Student: The target is a ChsH2 C-terminal OB-fold domain-containing protein from Alphaproteobacteria.

Target sequence: MKRPVQENLFEEGPPPRLLGSRCRETGELFYPVQAMNPVTHREGTMEQVALPSTGVLLNFSRIARAAPGLPSPFAIGIIALDGGPTLTAQLTDWQDVDLRTGMPVEMTLGCVRTEPDGTSLIGPQYRPAGGSRT

Starting minibinder: GSYFLFLFRNDDTASVAVSDPDSFVQIVAAPVLERERDGDRITLLVRDASGAEARLVIQRDDDGDYSITRVESASPRLRSIFSRVDEVSVSQ

Backbone model:
């Protein structure tokens, strides 16, 4: 059984995309979707948008012993999406790659956690972009 | 709640992110203003976007696991958030 880890975080593809907000007044992008601009505190200025699928890996961490239901081994990164914003997300397809800061990454959907009853929670993940490293 | 705390760093800077355990949506993102390591103990001063500060002590145990062992902050919000952290990762 599969269901989204949280409602309104992403849309399925192709290609899959995160959902966020853009302020019509400032042009700022936010993730996840915001009802109110958290900087200006104004309501009624936010529109839901699909965010860029690609970005760069600003930093990352590997965790050898993950909490129950998480992949083992597990990795997480800070990603700066092309055009904004910056976010934290689980990494995937990383074990055979020399991870480095600044490398390009791309969004995919996958199981971010499994519940005790075996349900797969689907969410955004980021993986090294392209087949070959530079 | 069992939040994850990630200490990220590169040569010049460090930051802390606290994230939801399921969605990984950021709860707090804060630059590290002061960092000191004494063996298995890391002491941090962090400041969030609102200007609220916290001092954290992160201890590495015999199994190599990190945990927060002390939180000092005038912010009830930051104290509440950091008290809910039960997984700590320190980047390379």
């Amino acid at each position: 059984m599969k269901r989204p880890v949280q409602e309104n975080l992403f849309e399925e593809g192709p290609p899959p995309r995160l959902l966020g907000s853009r302020c019509r007044e400032t042009g700022e992008l936010f993730y996840p979707v915001q009802a109110m601009n958290p900087v200006t505190h104004r309501e009624g200025t936010m529109e839901q948008v699909a965010l860029p699928s690609t970005g760069v890996l600003l930093n990352f961490s590997r965790i050898a012993r993950a909490a129950p239901g998480l992949p083992s081994p597990f990795a997480i990164g800070i990603i700066a999406l092309d055009g904004g914003p910056t976010l934290t997300a689980q990494l995937t397809d990383w074990q055979d790659v020399d991870l480095r800061t600044g490398m390009p990454v791309e969004m995919t959907l996958g199981c971010v956690r499994t519940e005790p009853d075996g349900t797969s929670l689907i969410g955004p993940q980021y993986r090294p972009a392209g087949g070959s490293r530079t | 709640g069992s939040y994850f705390l990630f200490l990220f760093r590169n040569d010049d800077t460090a930051s802390v992110a606290v994230s939801d355990p399921d969605s990984f949506v950021q709860i707090v993102a804060a630059p590290v203003l002061e960092r000191e390591r004494d063996g298995d103990r890391i002491t941090l001063l962090v400041r969030d976007a609102s200007g609220a500060e916290a001092r954290l002590v992160i201890q590495r145990d015999d199994d190599g696991d990190y945990s927060i062992t002390r939180v000092e902050s005038a912010s009830p919000r930051l104290r509440s958030i950091f008290s809910r952290v039960d997984e700590v990762s320190v980047s390379q």

Tutor: Every structure and outcome here reflects a computed view of the interface rather than a laboratory measurement.

Student: What happens with R9H and A17P in the binder?

Tutor: Predicted affinity decreases sharply. Originally, R9 makes a backbone hydrogen bond to target N59 and A17 grazes target T88, but this candidate cannot be placed reliably. Both positions lie in strands, which proline tends to disrupt, though either substitution could be responsible. The starting design remains the current lead.

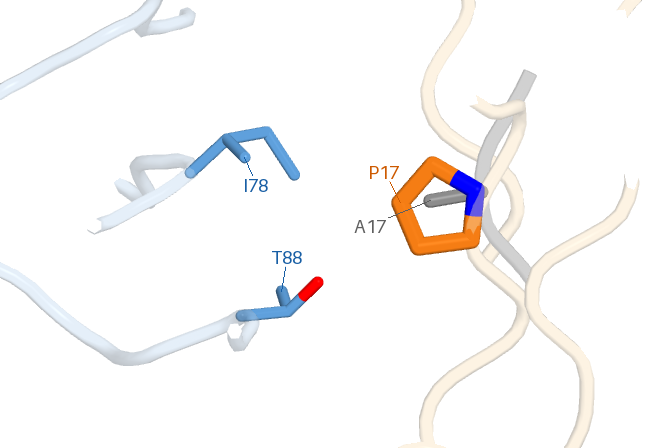
A17P near target I78 and T88, with the old side chain gray, the new one orange and target residues blue. The close-ups each come from a single predicted structure, whose polar contacts are dashed; some don't hold up in repeat predictions, and the text doesn't count them.

Student: How about S23W with V90S?

Tutor: The pair is predicted to be harmful. Both are loop positions: S23 rests against target V5, and V90 lightly contacts target S61. The bulky tryptophan may not fit, but the candidate has no dependable binding arrangement to show that.

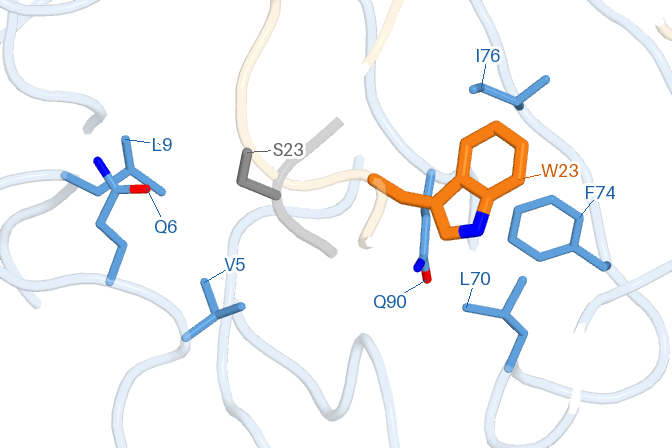
S23W with surrounding target residues, including V5, Q6 and L9.

Student: What does F8Q do alone?

Tutor: It is expected to reduce affinity greatly. F8, in the binder's first strand, lies against target N59, F60 and I78, and with glutamine there the binder's placement becomes uncertain. A polar amide probably cannot replace the ring's broad hydrophobic surface.

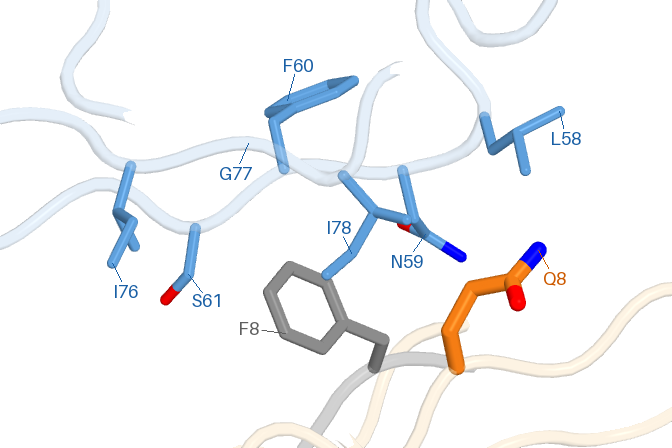
F8Q among target residues including N59, F60 and I78.

Student: And A17N together with P21Q?

Tutor: They are predicted to be harmless but bring no gain, so neither is kept. N17 hydrogen-bonds to target T88 and touches target I78, while Q21 loses proline's backbone hydrogen bond to target R113. Target F60 also trades binder F8 for binder F6. Gains and losses may cancel.

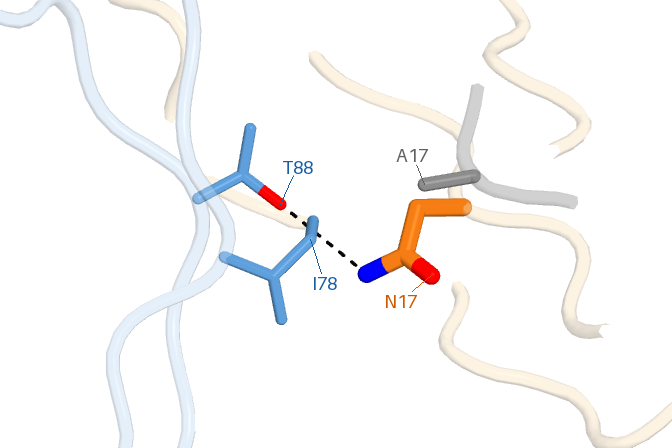
A17N beside target I78 and T88.

Student: What if F6K, F8I, Q26Y and D65F come together?

Tutor: The modelled interaction gets much weaker, and no trustworthy complex emerges. Besides replacing the F8 ring, this puts a charge where F6 meets hydrophobic target I63 and I76. It also removes the glutamine that hydrogen-bonds to target T88 and the aspartate that pairs with target R65. The blame cannot be divided among them.

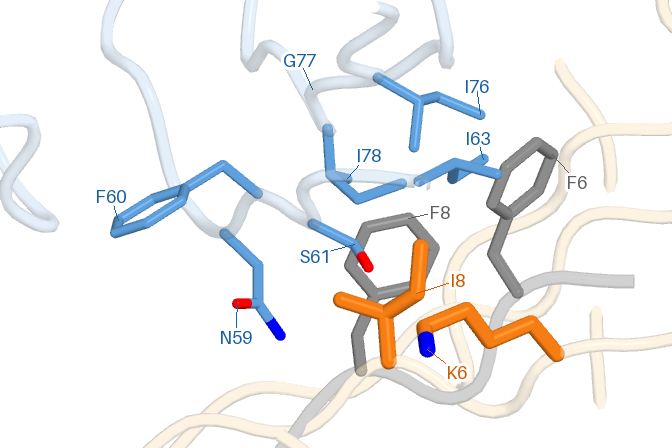
F8I and F6K with target residues including F60, I63, I76 and I78.

Student: How does S91V fare?

Tutor: Predicted affinity falls steeply. S91, in a loop near the binder's end, only skims target N59, F60 and S61, yet valine leaves the binding position unresolved. Such light contacts do not explain so large a loss.

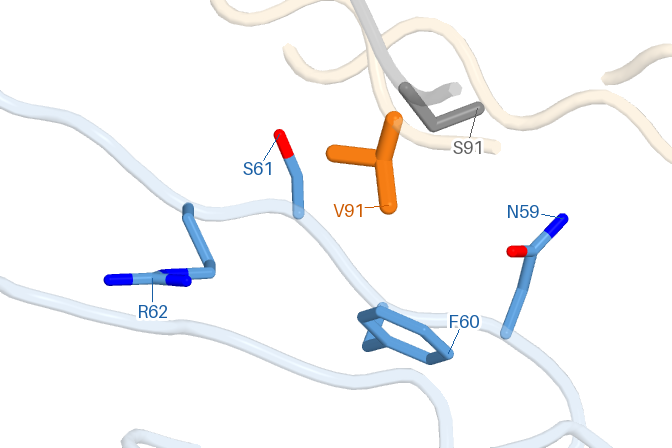
S91V laid onto the earlier design's pose, near target N59, F60, S61 and R62.

Student: What about D22L?

Tutor: It is expected to reduce affinity. D22, in a loop, forms a salt bridge with target R113. Leucine still touches that arginine but cannot complement its charge, and binder P21 loses its backbone hydrogen bond there too. New contacts with target T88 apparently do not compensate.

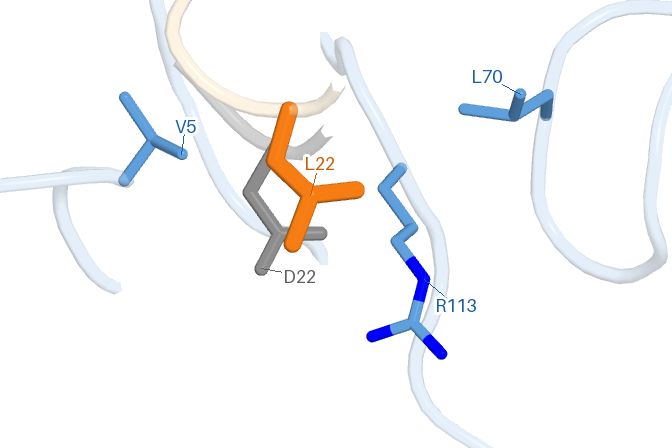
D22L with target V5, L70 and R113.

Student: And P21G, next door?

Tutor: The modelled interaction gets weaker. The backbone hydrogen bond to target R113 disappears, along with binder D22's salt bridge and binder S23's contact with target V5. Glycine may make the loop too flexible to hold these neighbours in place.

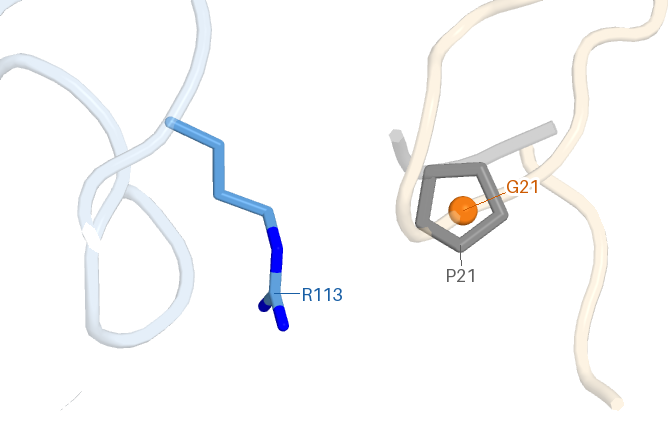
P21G beside target R113.

Student: What comes of F8I with D65E?

Tutor: Predicted affinity decreases. I8 retains contact with target N59, F60 and I78 and adds a backbone hydrogen bond to N59. E65 keeps the negative charge but loses the salt bridge to target R65, suggesting that side-chain length matters on this strand. The isoleucine could still share the cost.

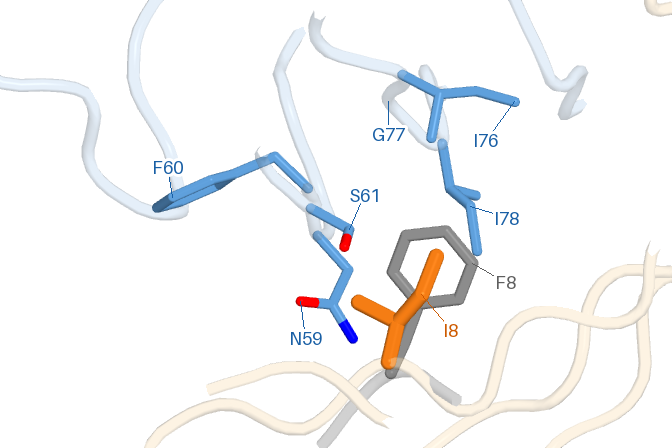
F8I among target residues including N59, F60 and I78.

Student: What do A29E and E87R do?

Tutor: They are expected to enhance affinity, and this candidate becomes the current lead. Both are strand positions. E29 reaches target I78, where alanine has no stable contact, and R87 settles against target A67, which glutamate only brushes. Binder N10 also gains hydrogen bonds to target N59 and the F60 backbone. Longer reach may help, but neither substitution can be credited alone.

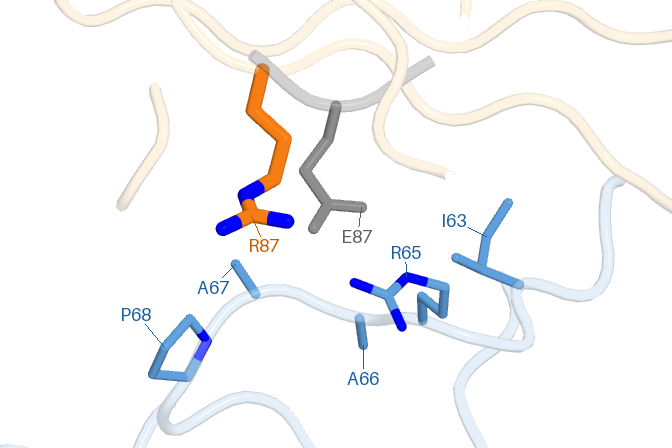
E87R near target I63, R65, A66, A67 and P68.

Student: What does P21A do on that background?

Tutor: Predicted affinity increases, so A21 joins the current lead. Alanine hardly contacts target R113, but binder D22 now makes the backbone hydrogen bond in place of P21 and nestles against the arginine. Alanine may let the loop adjust without the looseness of glycine.

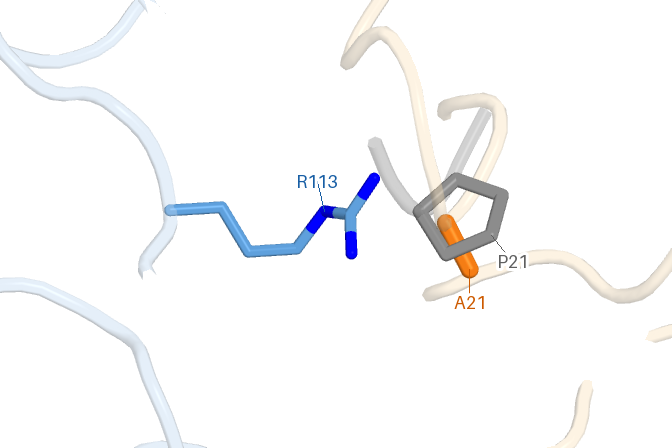
P21A beside target R113.

Student: How about D11E, A17S, S19V and S50R together?

Tutor: The modelled interaction gets stronger, and all four pass into the current lead. On the second strand, S17 keeps alanine's contact with target T88 and adds a hydrogen bond, while V19 sits more firmly against T88 than serine does. Threonine has both a hydroxyl and a methyl, so this pairing plausibly suits it. Loop positions 11 and 50 make no lasting target contact before or after, though indirect contributions remain possible.

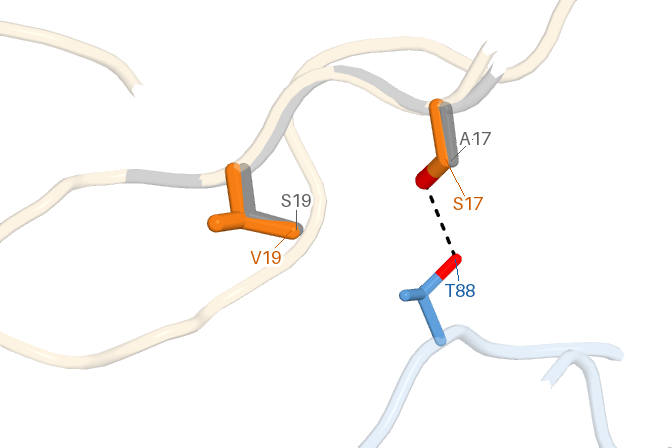
A17S and S19V around target T88.

Student: What happens with F8Y and N10W?

Tutor: They are predicted to be very harmful. The binder shifts, and Y8 keeps target N59 and I78 but loses F60, S61, I76 and G77. W10 touches target L58 and gives up asparagine's hydrogen bonds to target N59 and F60. The added hydroxyl, the larger ring or both may crowd a close fit.

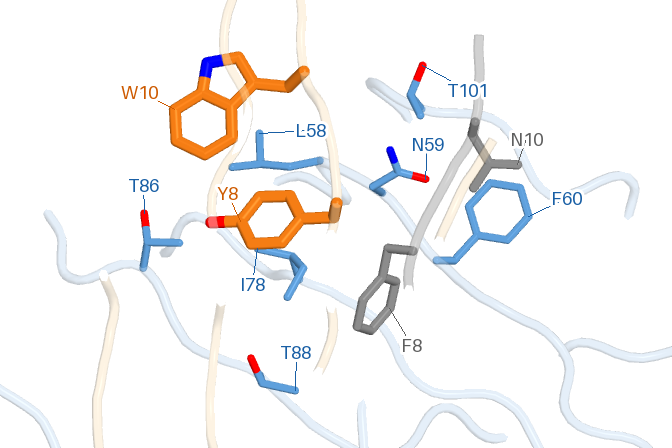
F8Y and N10W with target residues including L58, N59, F60 and I78.

Student: And R87Q by itself?

Tutor: It is expected to reduce affinity. Glutamine still meets target A67 but lacks arginine's hydrogen bond to the backbone of target R65. Binder D63 also loses its backbone hydrogen bond to R65. This suggests that R87 supports a polar network as well as covering surface.

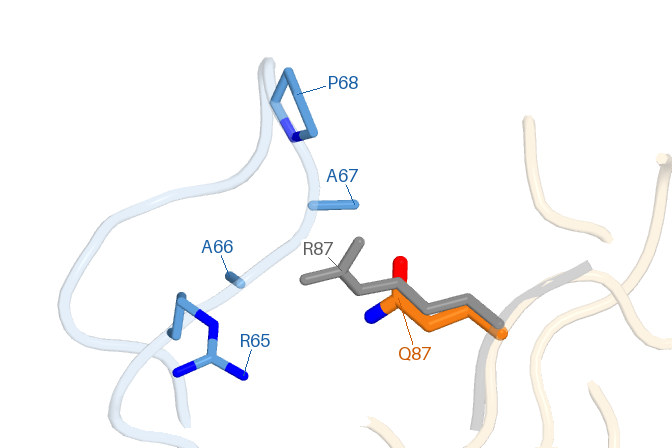
R87Q near target R65, A66, A67 and P68.

Student: What about R87T combined with F4Y?

Tutor: Predicted affinity decreases greatly. The short threonine holds neither target R65 nor A67, and binder D63 again loses its hydrogen bond. Meanwhile the ring at binder position 4 moves from target A67 to L70. Leaving A67 may explain why this fares worse than R87Q, but the two substitutions are not separated.

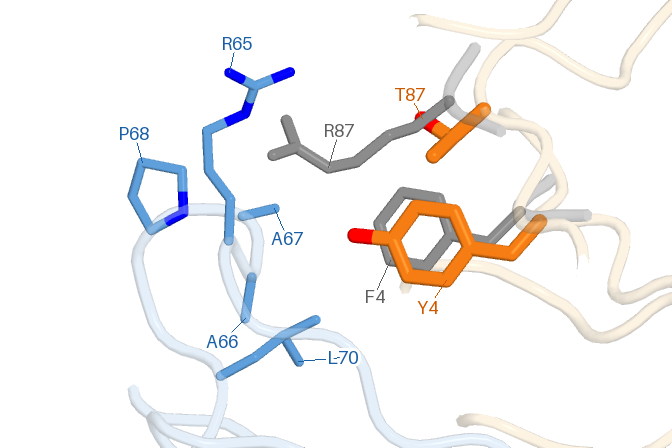
R87T and F4Y with target residues including R65, A67 and L70.

Student: How do L7E and S15P fare?

Tutor: The modelled interaction gets weaker. Position 7 only grazes target S61 either way, and P15 makes closer contact with target I78 than serine does, while binder S91 slips off target S61. The cost may lie within the binder's sheet, since proline removes a backbone hydrogen-bond donor and glutamate replaces a hydrophobic strand residue.

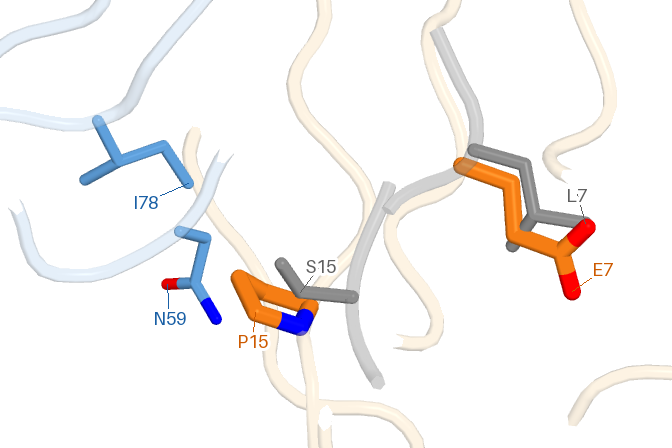
S15P and L7E with target N59 and I78.

Student: What does T13I do?

Tutor: Predicted affinity is essentially unchanged, and the current lead keeps T13. Either side chain on this strand only brushes target N59, so the hydroxyl seems to matter little.

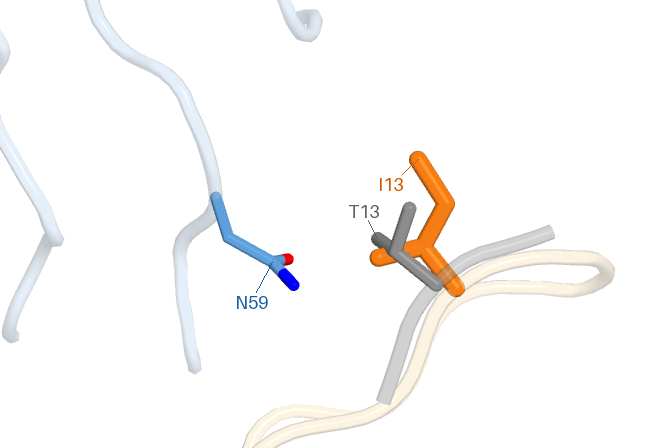
T13I beside target N59.

Student: And S17R?

Tutor: It is predicted to be harmful, so serine stays. Arginine leaves target T88, forfeiting the hydrogen bond, and lies against target I78 instead. Binder D22 also loosens its contact with target R113, whose backbone hydrogen-bond partner becomes binder A21. Arginine is probably too long to engage T88 as serine or asparagine can.

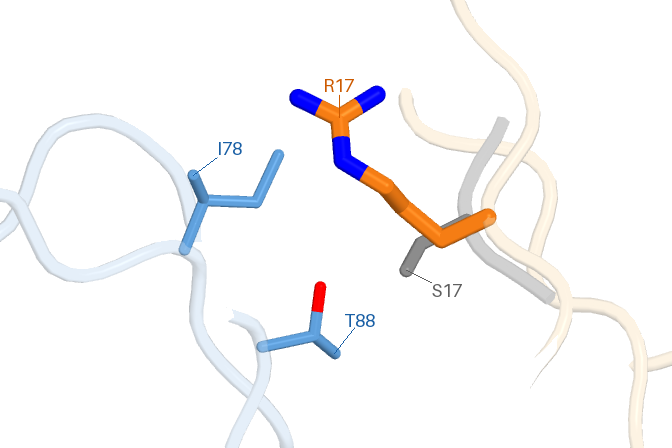
S17R near target I78 and T88.

Student: Which design comes out best overall?

Tutor: The one carrying D11E, A17S, S19V, P21A, A29E, S50R and E87R. Its predicted affinity is far above that of the starting design, and its interface is modelled with confidence.

Final sequence: GSYFLFLFRNEDTASVSVVDADSFVQIVEAPVLERERDGDRITLLVRDARGAEARLVIQRDDDGDYSITRVESASPRLRSIFSRVDRVSVSQ

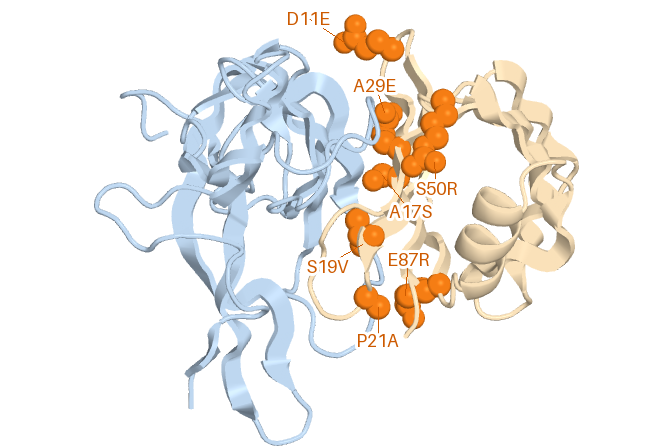
The whole final complex, with the target pale blue, the binder pale orange and side chains that differ from the start as orange spheres.

Student: So what does this target want from a binder?

Tutor: The predictions favor a hydrophobic centre built from binder F6, F8 and F24, covering target F60, I63, F74, I76 and I78. The evidence is most direct for F8; F6 changes only alongside other residues, and the case for F24 rests on contacts alone.

Around that centre, they favor polar groups with suitable reach: aspartate at 22 for target R113, arginine at 87 for the target R65 backbone and A67, and probably aspartate at 65 for the charge of R65 and asparagine at 10 for target N59 and F60. Target T88 appears to suit a small polar residue at 17 with valine at 19, alongside binder Q26. Alanine is preferred at 21, and serine over valine at 91 for reasons the contacts leave unclear.

The predictions argue against glutamine at 8, arginine at 17, glycine at 21, leucine at 22 and shorter side chains at 87. More tentatively, because these come in combinations, they disfavor proline in the second strand and added bulk at 4, 8, 10 or 23.